# Mutational analysis of an antibody Fv designed against a HicB-like antitoxin

The starting design is an antibody Fv that sits across a helix and its neighbouring loops on the target, a HicB-like antitoxin domain-containing protein. Structures and binding changes alike are computational predictions, not measurements.

Target sequence: MRYAIVIEKSESNFSAYVPDLPGCIATGATVAEVESEIREAIAFHLEGMREDGMPPPMPQSQVEYVDIAA

Starting design: VH: EVQLVESGAEVKKPGSSVKVSCKASGGTFSRYWISWVRQAPGQGLEWMGRILAGNGETRYAQKFQGRVTITADESTSTAYMELSSLRSEDTAVYYCARRGPPDDGGGMAYWGQGTTVTVSS VL: QSALTQPASVSGSLGQSVTISCTGTSSEFGDLGSVSWYQQHPGKAPNLMIYDSTRPSGVSNRFSGSKSGNTASLTISGLQAEDEADYYCSSSNEELGRVFGGGTKLTVL

Here is the predicted structure of the unmutated complex.
Amino acid sequence: MRYAIVIEKSESNFSAYVPDLPGCIATGATVAEVESEIREAIAFHLEGMREDGMPPPMPQSQVEYVDIAA
Amino acid sequence: EVQLVESGAEVKKPGSSVKVSCKASGGTFSRYWISWVRQAPGQGLEWMGRILAGNGETRYAQKFQGRVTITADESTSTAYMELSSLRSEDTAVYYCARRGPPDDGGGMAYWGQGTTVTVSS
Amino acid sequence: QSALTQPASVSGSLGQSVTISCTGTSSEFGDLGSVSWYQQHPGKAPNLMIYDSTRPSGVSNRFSGSKSGNTASLTISGLQAEDEADYYCSSSNEELGRVFGGGTKLTVL
């Protein structure tokens, strides 16, 4: 099962969020670190939903890059 | 090490409110699903609700809907449960609890020590 | 009354096995979702013993759980004096949230 993630650069670090899992976020000093952290965050989030008696949402989001003329 | 430390015992009058705190240590607070469970003297466990600390999303048991408010403050790694319009039957020990890691299965693996709330006139 | 039914008490002799049941009412539960079991000694916070069939780290292998349909069971083998406690099952669903059973007092004879 694959969930899309979005990684954002800030002044001091990177953060990630999961469009299909609101509230599932992670931070890290590098892109590689934040990818590792968000993977763990997803696992925690999905188990929390299962324990809450809720089915995990199906991954529905896609990320696209759109070229815009400068 | 994961620890959940609750605020001290409280004595309240009927009609008032109580706010119990639960400070979490260890791990990443924003990932915590923190539940509140109470136990009246000589009675069983009763789930009141839970919060996902990272986004503040809550779910409450129907019995407490409208009287309970669960919140979290990420800057202090602390969850709160406020119960309003207190009655004598709200006298209980109030526990906070959170999930264990996915590798260890699930369930409420970590519990606070409990906060005794006494409602008396 | 809870939507999860447990016997009020069970008993067993040292060294033997006991099983505690937890049954969801058909009007509020179909098949049980994830089930957890908690042990509580007097004056103490509950302690997680089993989540479905998985034993958390540090829990004795004498404790095991099973589930079929709307019934879950906790089995304790090789009973010891310290197993004397109250035991609660818990399950959840989309309508009710999380529910605890009424609890079972285990007496070790």
């Amino acid at each position: 099962m694959r969930y899309a993630i979005v990684i954002e650069k800030s002044e001091s670090n990177f953060s990630a969020y999961v469009p299909d899992l609101p509230g599932c976020i992670a931070t890290g000093a590098t892109v590689a670190e934040v990818e590792s952290e968000i993977r763990e965050a997803i696992a925690f989030h999905l188990e929390g939903m299962r324990e809450d008696g809720m089915p995990p949402p199906m991954p529905q989001s896609q990320v696209e890059y759109v070229d815009i003329a400068a | 090490e994961v620890q959940l430390v609750e605020s001290g015992a409280e004595v309240k009058k009927p009609g008032s409110s109580v706010k119990v705190s639960c400070k979490a240590s260890g791990g990443t607070f924003s990932r915590y699903w923190i539940s509140w469970v109470r136990q009246a003297p000589g009675q069983g466990l009763e789930w009141m609700g839970r919060i996902l600390a990272g986004n503040g999303e809550t779910r409450y048991a129907q019995k407490f809907q409208g009287r309970v408010t669960i919140t979290a403050d990420e800057s202090t790694s602390t969850a709160y449960m406020e119960l309003s319009s207190l009655r004598s039957e709200d006298t209980a020990v109030y526990y906070c609890a959170r999930r264990g890691p996915p590798d260890d299965g699930g369930g409420m693996a970590y519990w606070g020590q409990g906060t005794t709330v006494t409602v008396s006139s | 009354q809870s939507a999860l039914t447990q016997p009020a008490s069970v008993s067993g002799s040292l060294g033997q096995s006991v099983t505690i049941s937890c049954t969801g009412t058909s009007s509020e539960f179909g098949d049980l979702g994830s089930v957890s079991w908690y042990q509580q000694h007097p004056g103490k916070a509950p302690n997680l013993m089993i989540y479905d069939s998985t034993r958390p780290s540090g829990v004795s292998n004498r404790f095991s759980g099973s589930k079929s349909g709307n019934t879950a069971s906790l089995t304790i083998s090789g009973l010891q004096a310290e197993d004397e406690a109250d035991y609660y099952c818990s399950s959840s669903n989309e309508e009710l949230g999380r529910v605890f059973g009424g609890g079972t007092k285990l007496t070790v004879l």

Numbering is sequential along each chain. At one end of the helix, heavy Arg31 forms salt bridges with target Glu37 and Glu40. Along its middle, heavy Pro102 rests on target Ala43 and Phe44, and heavy Trp33 covers target Gly48, Met49 and Asp52. At the far end, heavy Arg50 and Arg59 pair with target Asp52, heavy Arg99 with target Glu51, and light Asp52 with target Arg50.

## 1. Heavy R50A + light S34T

Swapped into the starting design, heavy R50A + light S34T severely impairs predicted binding. Heavy Arg50 originally forms a salt bridge with target Asp52, while light Ser34 only grazes target Arg50 and Glu51. The mutant cannot be placed reliably on the target. Alanine may fail by offering target Asp52 no polar partner, but the mutations are not separated, and the starting design remains the running best.

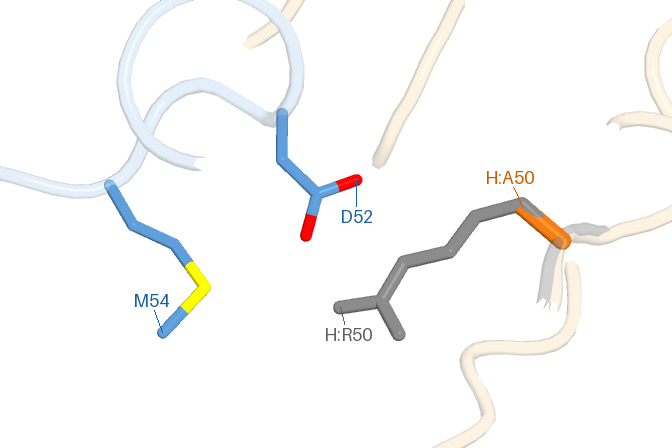
Heavy R50A is overlaid on the earlier pose near target Asp52 and Met54, with the old side chain gray, the new one orange and target residues blue. The close-ups each come from a single predicted structure, whose polar contacts are dashed; the description keeps to bonds found in a majority of the models.

## 2. Heavy R59L + light S34R

Modelling suggests that, upon heavy R59L + light S34R, the binder loses affinity. Heavy Leu59 gives up the salt bridge and backbone hydrogen bond to target Asp52. Light Arg34 pairs with target Glu47 but brings positive charge close to target Arg50, which loses its contacts with light Tyr51 and light Asp52. Either disturbance could outweigh the new pairing, and neither mutation is kept.

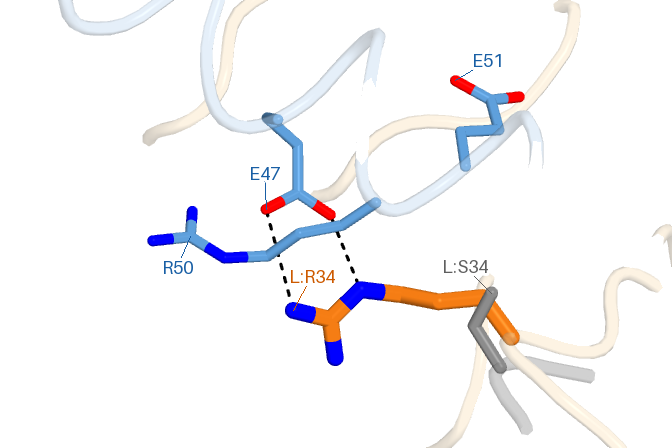
Light S34R is shown with target Glu47, Arg50 and Glu51.

## 3. Heavy W33Y + L52Y

In this model, heavy W33Y + L52Y appears to leave the Fv better at binding the target. Heavy Tyr33 keeps the tryptophan's contact with target Gly48, but trades target Met49 and Asp52 for packing and a hydrogen bond with target His45. Heavy Tyr52 lies against the same histidine, which leucine hardly reaches. Tyrosine, combining a ring with a hydroxyl, plausibly suits this polar aromatic residue. Both mutations enter the running best.

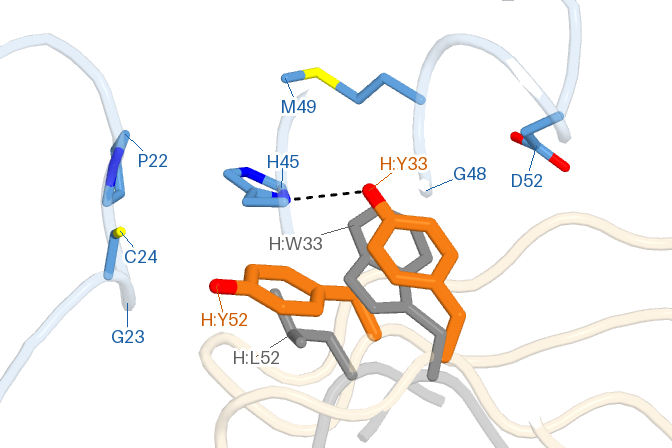
Heavy W33Y + L52Y is shown with target residues including Gly23, His45, Gly48 and Asp52.

## 4. Heavy R99S + light S34R + light S92D

Introduced into the running best, heavy R99S + light S34R + light S92D sharply weakens modelled binding. The mutations remove the salt bridge from heavy Arg99 to target Glu51 and replace light-chain serines that hydrogen-bond to target Arg50 and the backbone of target Glu51 and Gly53. No dependable pose emerges, so repulsion near target Arg50 and Glu51 is only a possible cause. The mutant is discarded.

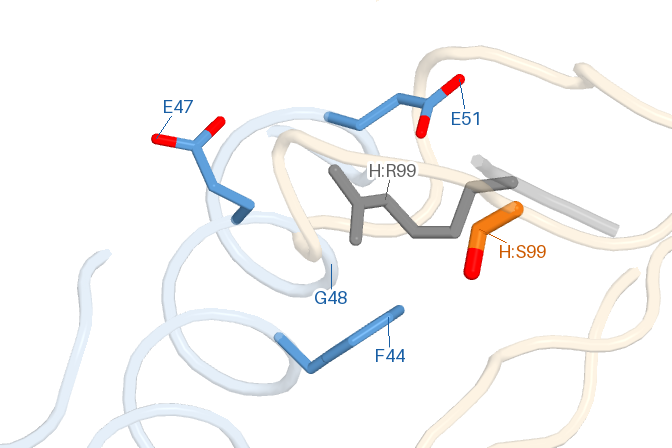
Heavy R99S is overlaid on the earlier pose beside target Phe44, Glu47, Gly48 and Glu51.

## 5. Heavy P101W

Upon heavy P101W, the binder is predicted to lose affinity. Proline contacts target Phe44, and tryptophan extends that contact to target Ala43 and Glu47. However, heavy Tyr33 lets go of target His45, and heavy Arg31 loses its salt bridge to target Glu40. The bulky ring seems to gain local packing at the expense of the wider fit, and proline stays.

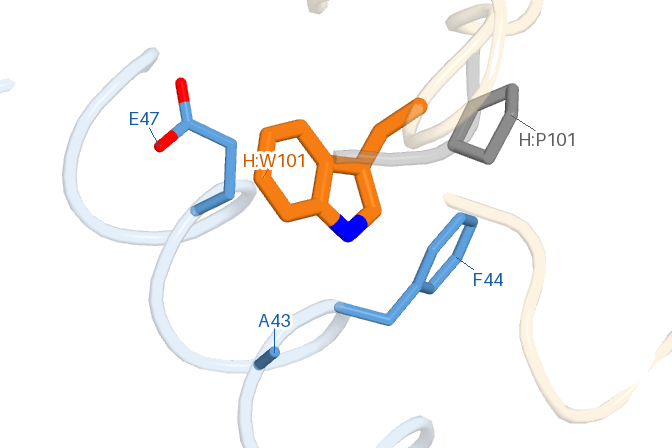
Heavy P101W is shown with target Ala43, Phe44 and Glu47.

## 6. Light S92G

In the model, light S92G leaves the Fv about as good at binding as before. Glycine lacks the hydroxyl through which serine bonds to the backbone of target Glu51 and Gly53, and heavy Arg59 also loses its salt bridge. New hydrogen bonds may compensate, including one between the backbones of light Asn93 and target Asp52. The running best keeps serine.

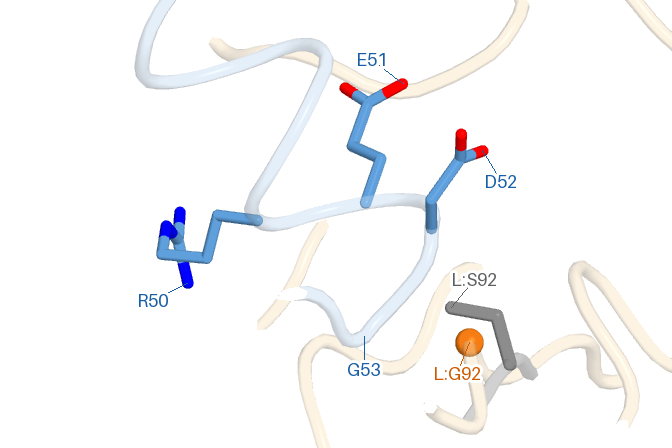
Light S92G is shown with target Arg50, Glu51, Asp52 and Gly53.

## 7. Heavy Y52D

Placed in the running best, heavy Y52D impairs computed binding. Tyrosine lies against target His45, whereas aspartate finds no lasting contact. Heavy Tyr33 also leaves that histidine, and heavy Asn55 loses its bond to the backbone of target Pro22. The ring at heavy position 52 thus appears to support its neighbours' contacts as well as its own, and it is retained.

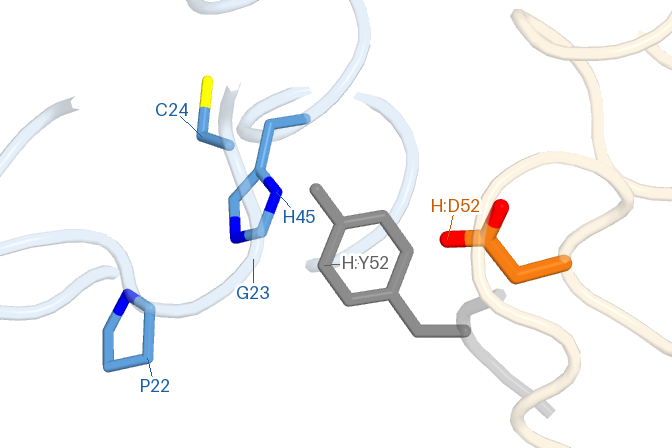
Heavy Y52D is shown with target Pro22, Gly23, Cys24 and His45.

## 8. Heavy G107Y

Modelling suggests that heavy G107Y costs the binder a great deal of affinity. Glycine only brushes target Glu51, while tyrosine presses against it and hydrogen-bonds to target Asp52. In exchange, heavy Arg99 loses its salt bridge to target Glu51, and hydrogen bonds to target His45 and Arg50 break. There is probably too little room for a ring here, and glycine stays.

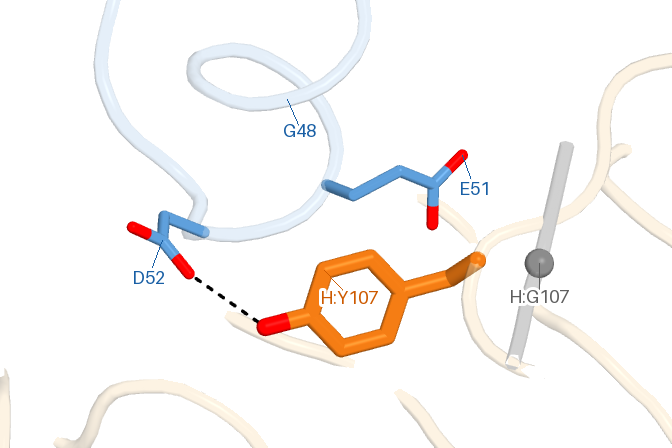
Heavy G107Y is shown with target Gly48, Glu51 and Asp52.

## 9. Heavy Y33L + heavy P102Y + light D52Q

In this model, heavy Y33L + heavy P102Y + light D52Q appears to leave the Fv far worse at binding. Leucine cannot reproduce the hydrogen bond from heavy Tyr33 to target His45, and glutamine lacks the charge that pairs light Asp52 with target Arg50. Tyrosine may also be too large where heavy Pro102 meets target Ala43 and Phe44. Without a trustworthy pose these remain conjectures, and the mutant is set aside.

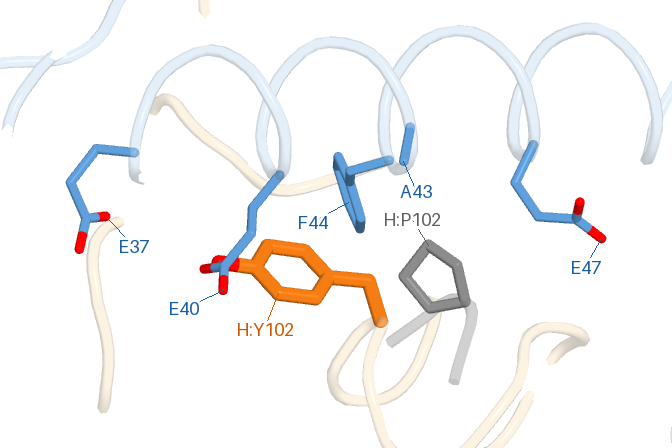
Heavy P102Y is shown with target Glu37, Glu40, Ala43, Phe44 and Glu47.

## 10. Heavy R31G + heavy Y33N + light D52E

Swapped into the running best, heavy R31G + heavy Y33N + light D52E weakens predicted binding. Heavy Gly31 forfeits the salt bridges to target Glu37 and Glu40 and scarcely reaches target Phe44. Heavy Asn33 bonds to the backbone of target Gly48 instead of to His45. Light Glu52 keeps its charge yet loses target Arg50, suggesting that side-chain length matters there. Any of these losses could contribute, and no mutation is kept.

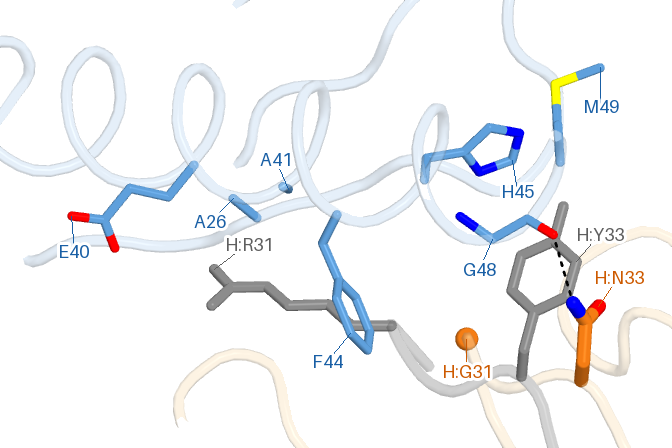
Heavy R31G + Y33N is shown with target residues including Glu40, Phe44, His45 and Gly48.

## 11. Heavy R31F

Upon heavy R31F, the binder is predicted to gain affinity. Phenylalanine surrenders the arginine's salt bridges to target Glu37 and Glu40, but keeps its packing against target Ala41 and Phe44 and extends it to Ala26 and Glu40. Despite the flanking acids, this patch seems to reward a hydrophobic ring, perhaps because exposed salt bridges compete with water and yield little net benefit. Heavy Phe31 joins the running best.

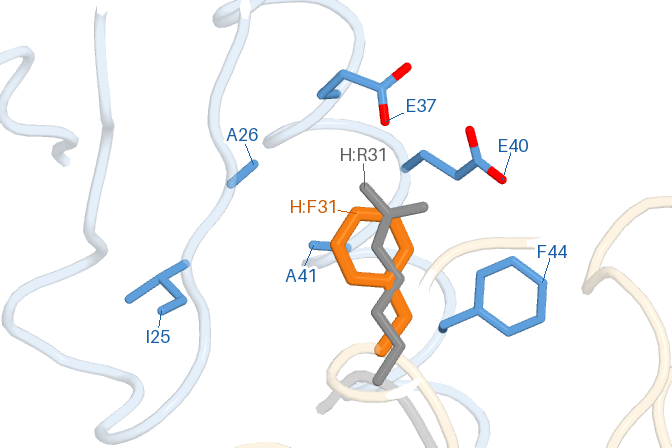
Heavy R31F is shown with target Ile25, Ala26, Glu37, Glu40, Ala41 and Phe44.

## 12. Heavy F31M + G107N

In the model, heavy F31M + G107N leaves the Fv worse at binding. Of the patch that phenylalanine covers, heavy Met31 holds only target Phe44. Heavy Asn107 adds hydrogen bonds to target Asp52 and the Gly48 backbone and leans on target Glu51, against which heavy Arg99 no longer packs. Reduced coverage, crowding or both may be responsible, and the running best is unchanged.

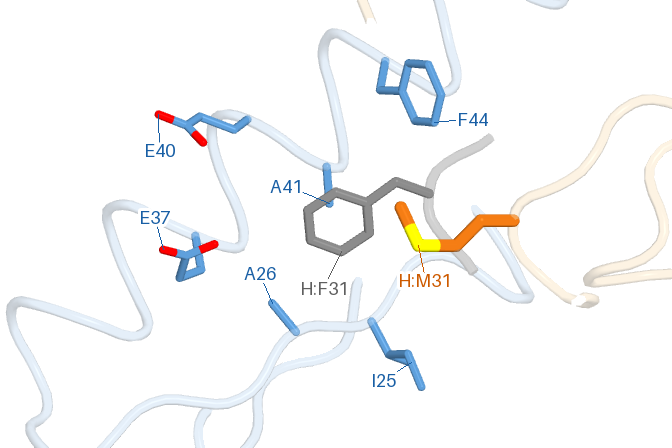
Heavy F31M is shown with target residues including Ala26, Glu40, Ala41 and Phe44.

## 13. Heavy Y33I + P102Y

Introduced into the running best, heavy Y33I + P102Y greatly impairs modelled binding. Isoleucine has no hydroxyl for target His45, and tyrosine replaces a compact proline seated on target Ala43, Phe44 and Glu47. As with mutant 9, which alters the same heavy positions, no reliable pose is found. Neither mutant reveals which position matters more, and this pair is also dropped.

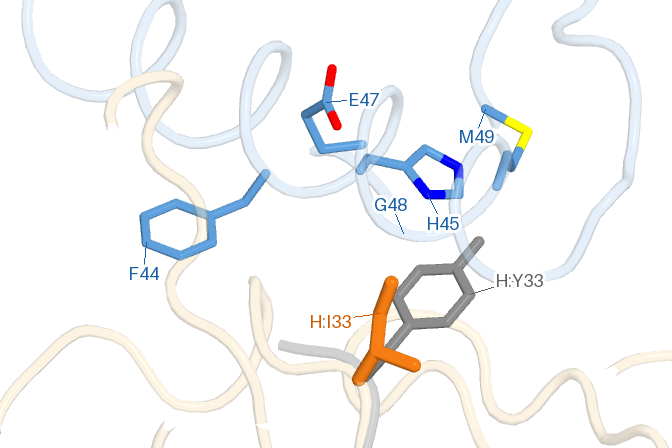
Heavy Y33I is overlaid on the earlier pose beside target Phe44, His45, Glu47, Gly48 and Met49.

## 14. Heavy S30I + heavy R99L + light Y51H

Modelling suggests that, upon heavy S30I + heavy R99L + light Y51H, the binder gains affinity. Heavy Ile30 makes hydrophobic contact with target Ile25, which serine only skims. Heavy Leu99 preserves the arginine's packing against target Glu47 and Glu51 without its salt bridges. The light chain appears to take over that polar role: His51, in the framework, hydrogen-bonds to target Glu47 as well as Arg50, and light Arg98 gains a salt bridge to target Glu51. The mutations are carried forward together, their individual shares unresolved.

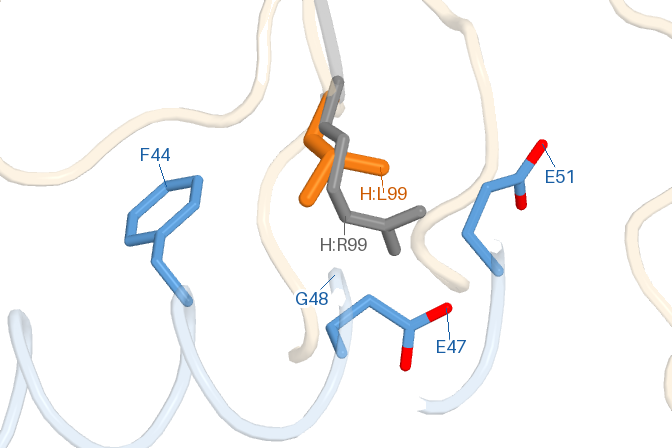
Heavy R99L is shown with target Phe44, Glu47, Gly48 and Glu51.

## 15. Heavy Y32M + heavy L99Y + light S92N

In this model, heavy Y32M + heavy L99Y + light S92N appears to leave the Fv much worse at binding. Heavy Met32 loses the tyrosine's contact with target Phe44, and heavy Tyr99 lies against target Gly48 in place of Glu47. Light Asn92 still bonds to the backbone of target Glu51, but no longer to that of Arg50 or Gly53. The salt bridge from light Asp52 to target Arg50 also breaks. The damage may be cumulative, and the mutant is discarded.

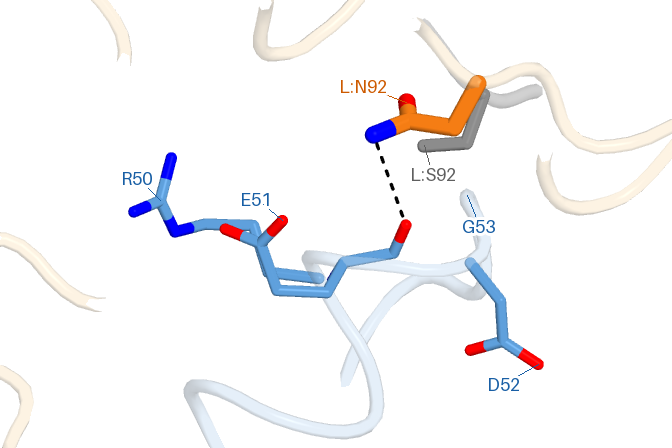
Light S92N is shown with target Arg50, Glu51, Asp52 and Gly53.

## 16. Heavy R50T

Upon heavy R50T, the binder is predicted to retain roughly the same affinity. Threonine replaces the salt bridge to target Asp52 with a hydrogen bond, while heavy Tyr33 gains packing against target Met49 and Asp52. A neutral polar partner therefore seems sufficient here, something alanine in mutant 1 cannot supply. The running best keeps arginine.

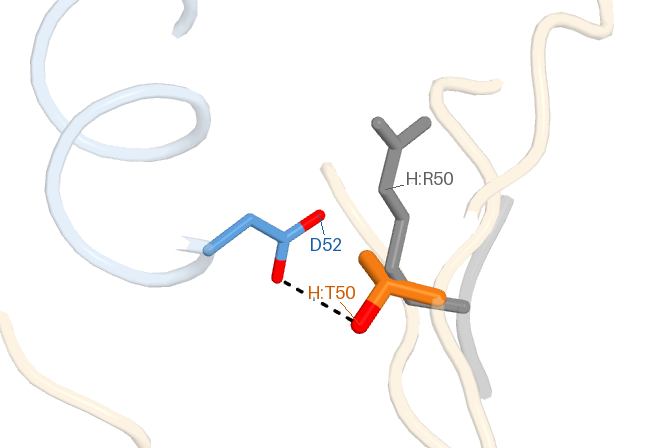
Heavy R50T is shown with target Asp52.

## The final design and what the target favors

The best design overall is mutant 14, which carries heavy S30I + R31F + W33Y + L52Y + R99L and light Y51H. It is predicted to bind far better than the starting design, through a confidently modelled interface.

Final design: VH: EVQLVESGAEVKKPGSSVKVSCKASGGTFIFYYISWVRQAPGQGLEWMGRIYAGNGETRYAQKFQGRVTITADESTSTAYMELSSLRSEDTAVYYCARLGPPDDGGGMAYWGQGTTVTVSS VL: QSALTQPASVSGSLGQSVTISCTGTSSEFGDLGSVSWYQQHPGKAPNLMIHDSTRPSGVSNRFSGSKSGNTASLTISGLQAEDEADYYCSSSNEELGRVFGGGTKLTVL

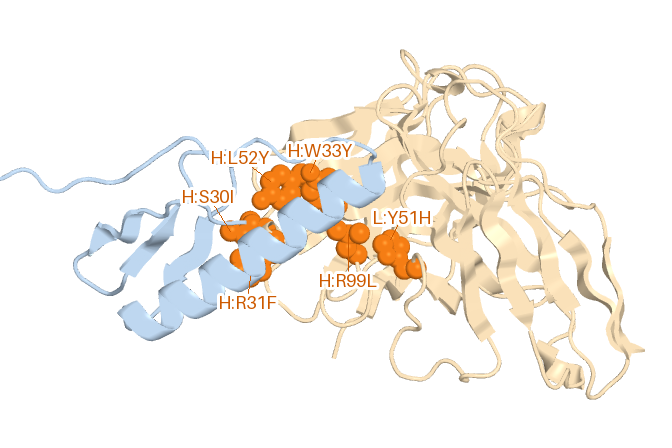
The whole final complex is shown with the target pale blue, the binder pale orange and side chains that differ from the start as orange spheres.

The predictions favor aromatic coverage of the surface around target Phe44 and His45. The clearest cases, each tested by a single mutation, are heavy Phe31 over target Ala26, Ala41 and Phe44, and heavy Tyr52 against target His45. Combined mutations give less direct support to heavy Tyr33 at that histidine, heavy Tyr32 and the compact heavy Pro102 at target Phe44, and the hydrophobic heavy Ile30 at target Ile25.

At the charged end of the helix, they favor well-placed polar partners: light His51 for target Glu47 and Arg50, light Asp52 for target Arg50, light Arg98 for target Glu51, and heavy Arg59 together with arginine or threonine at heavy position 50 for target Asp52. With these in place, leucine can serve at heavy position 99, and light position 92 accepts the small serine or glycine.

The predictions disfavor large rings at heavy positions 101 and 107, aspartate at heavy position 52 and, less certainly, arginine at light position 34 beside target Arg50. Added contacts tend not to improve predicted binding when they displace existing ones at target His45, Arg50 or Glu51.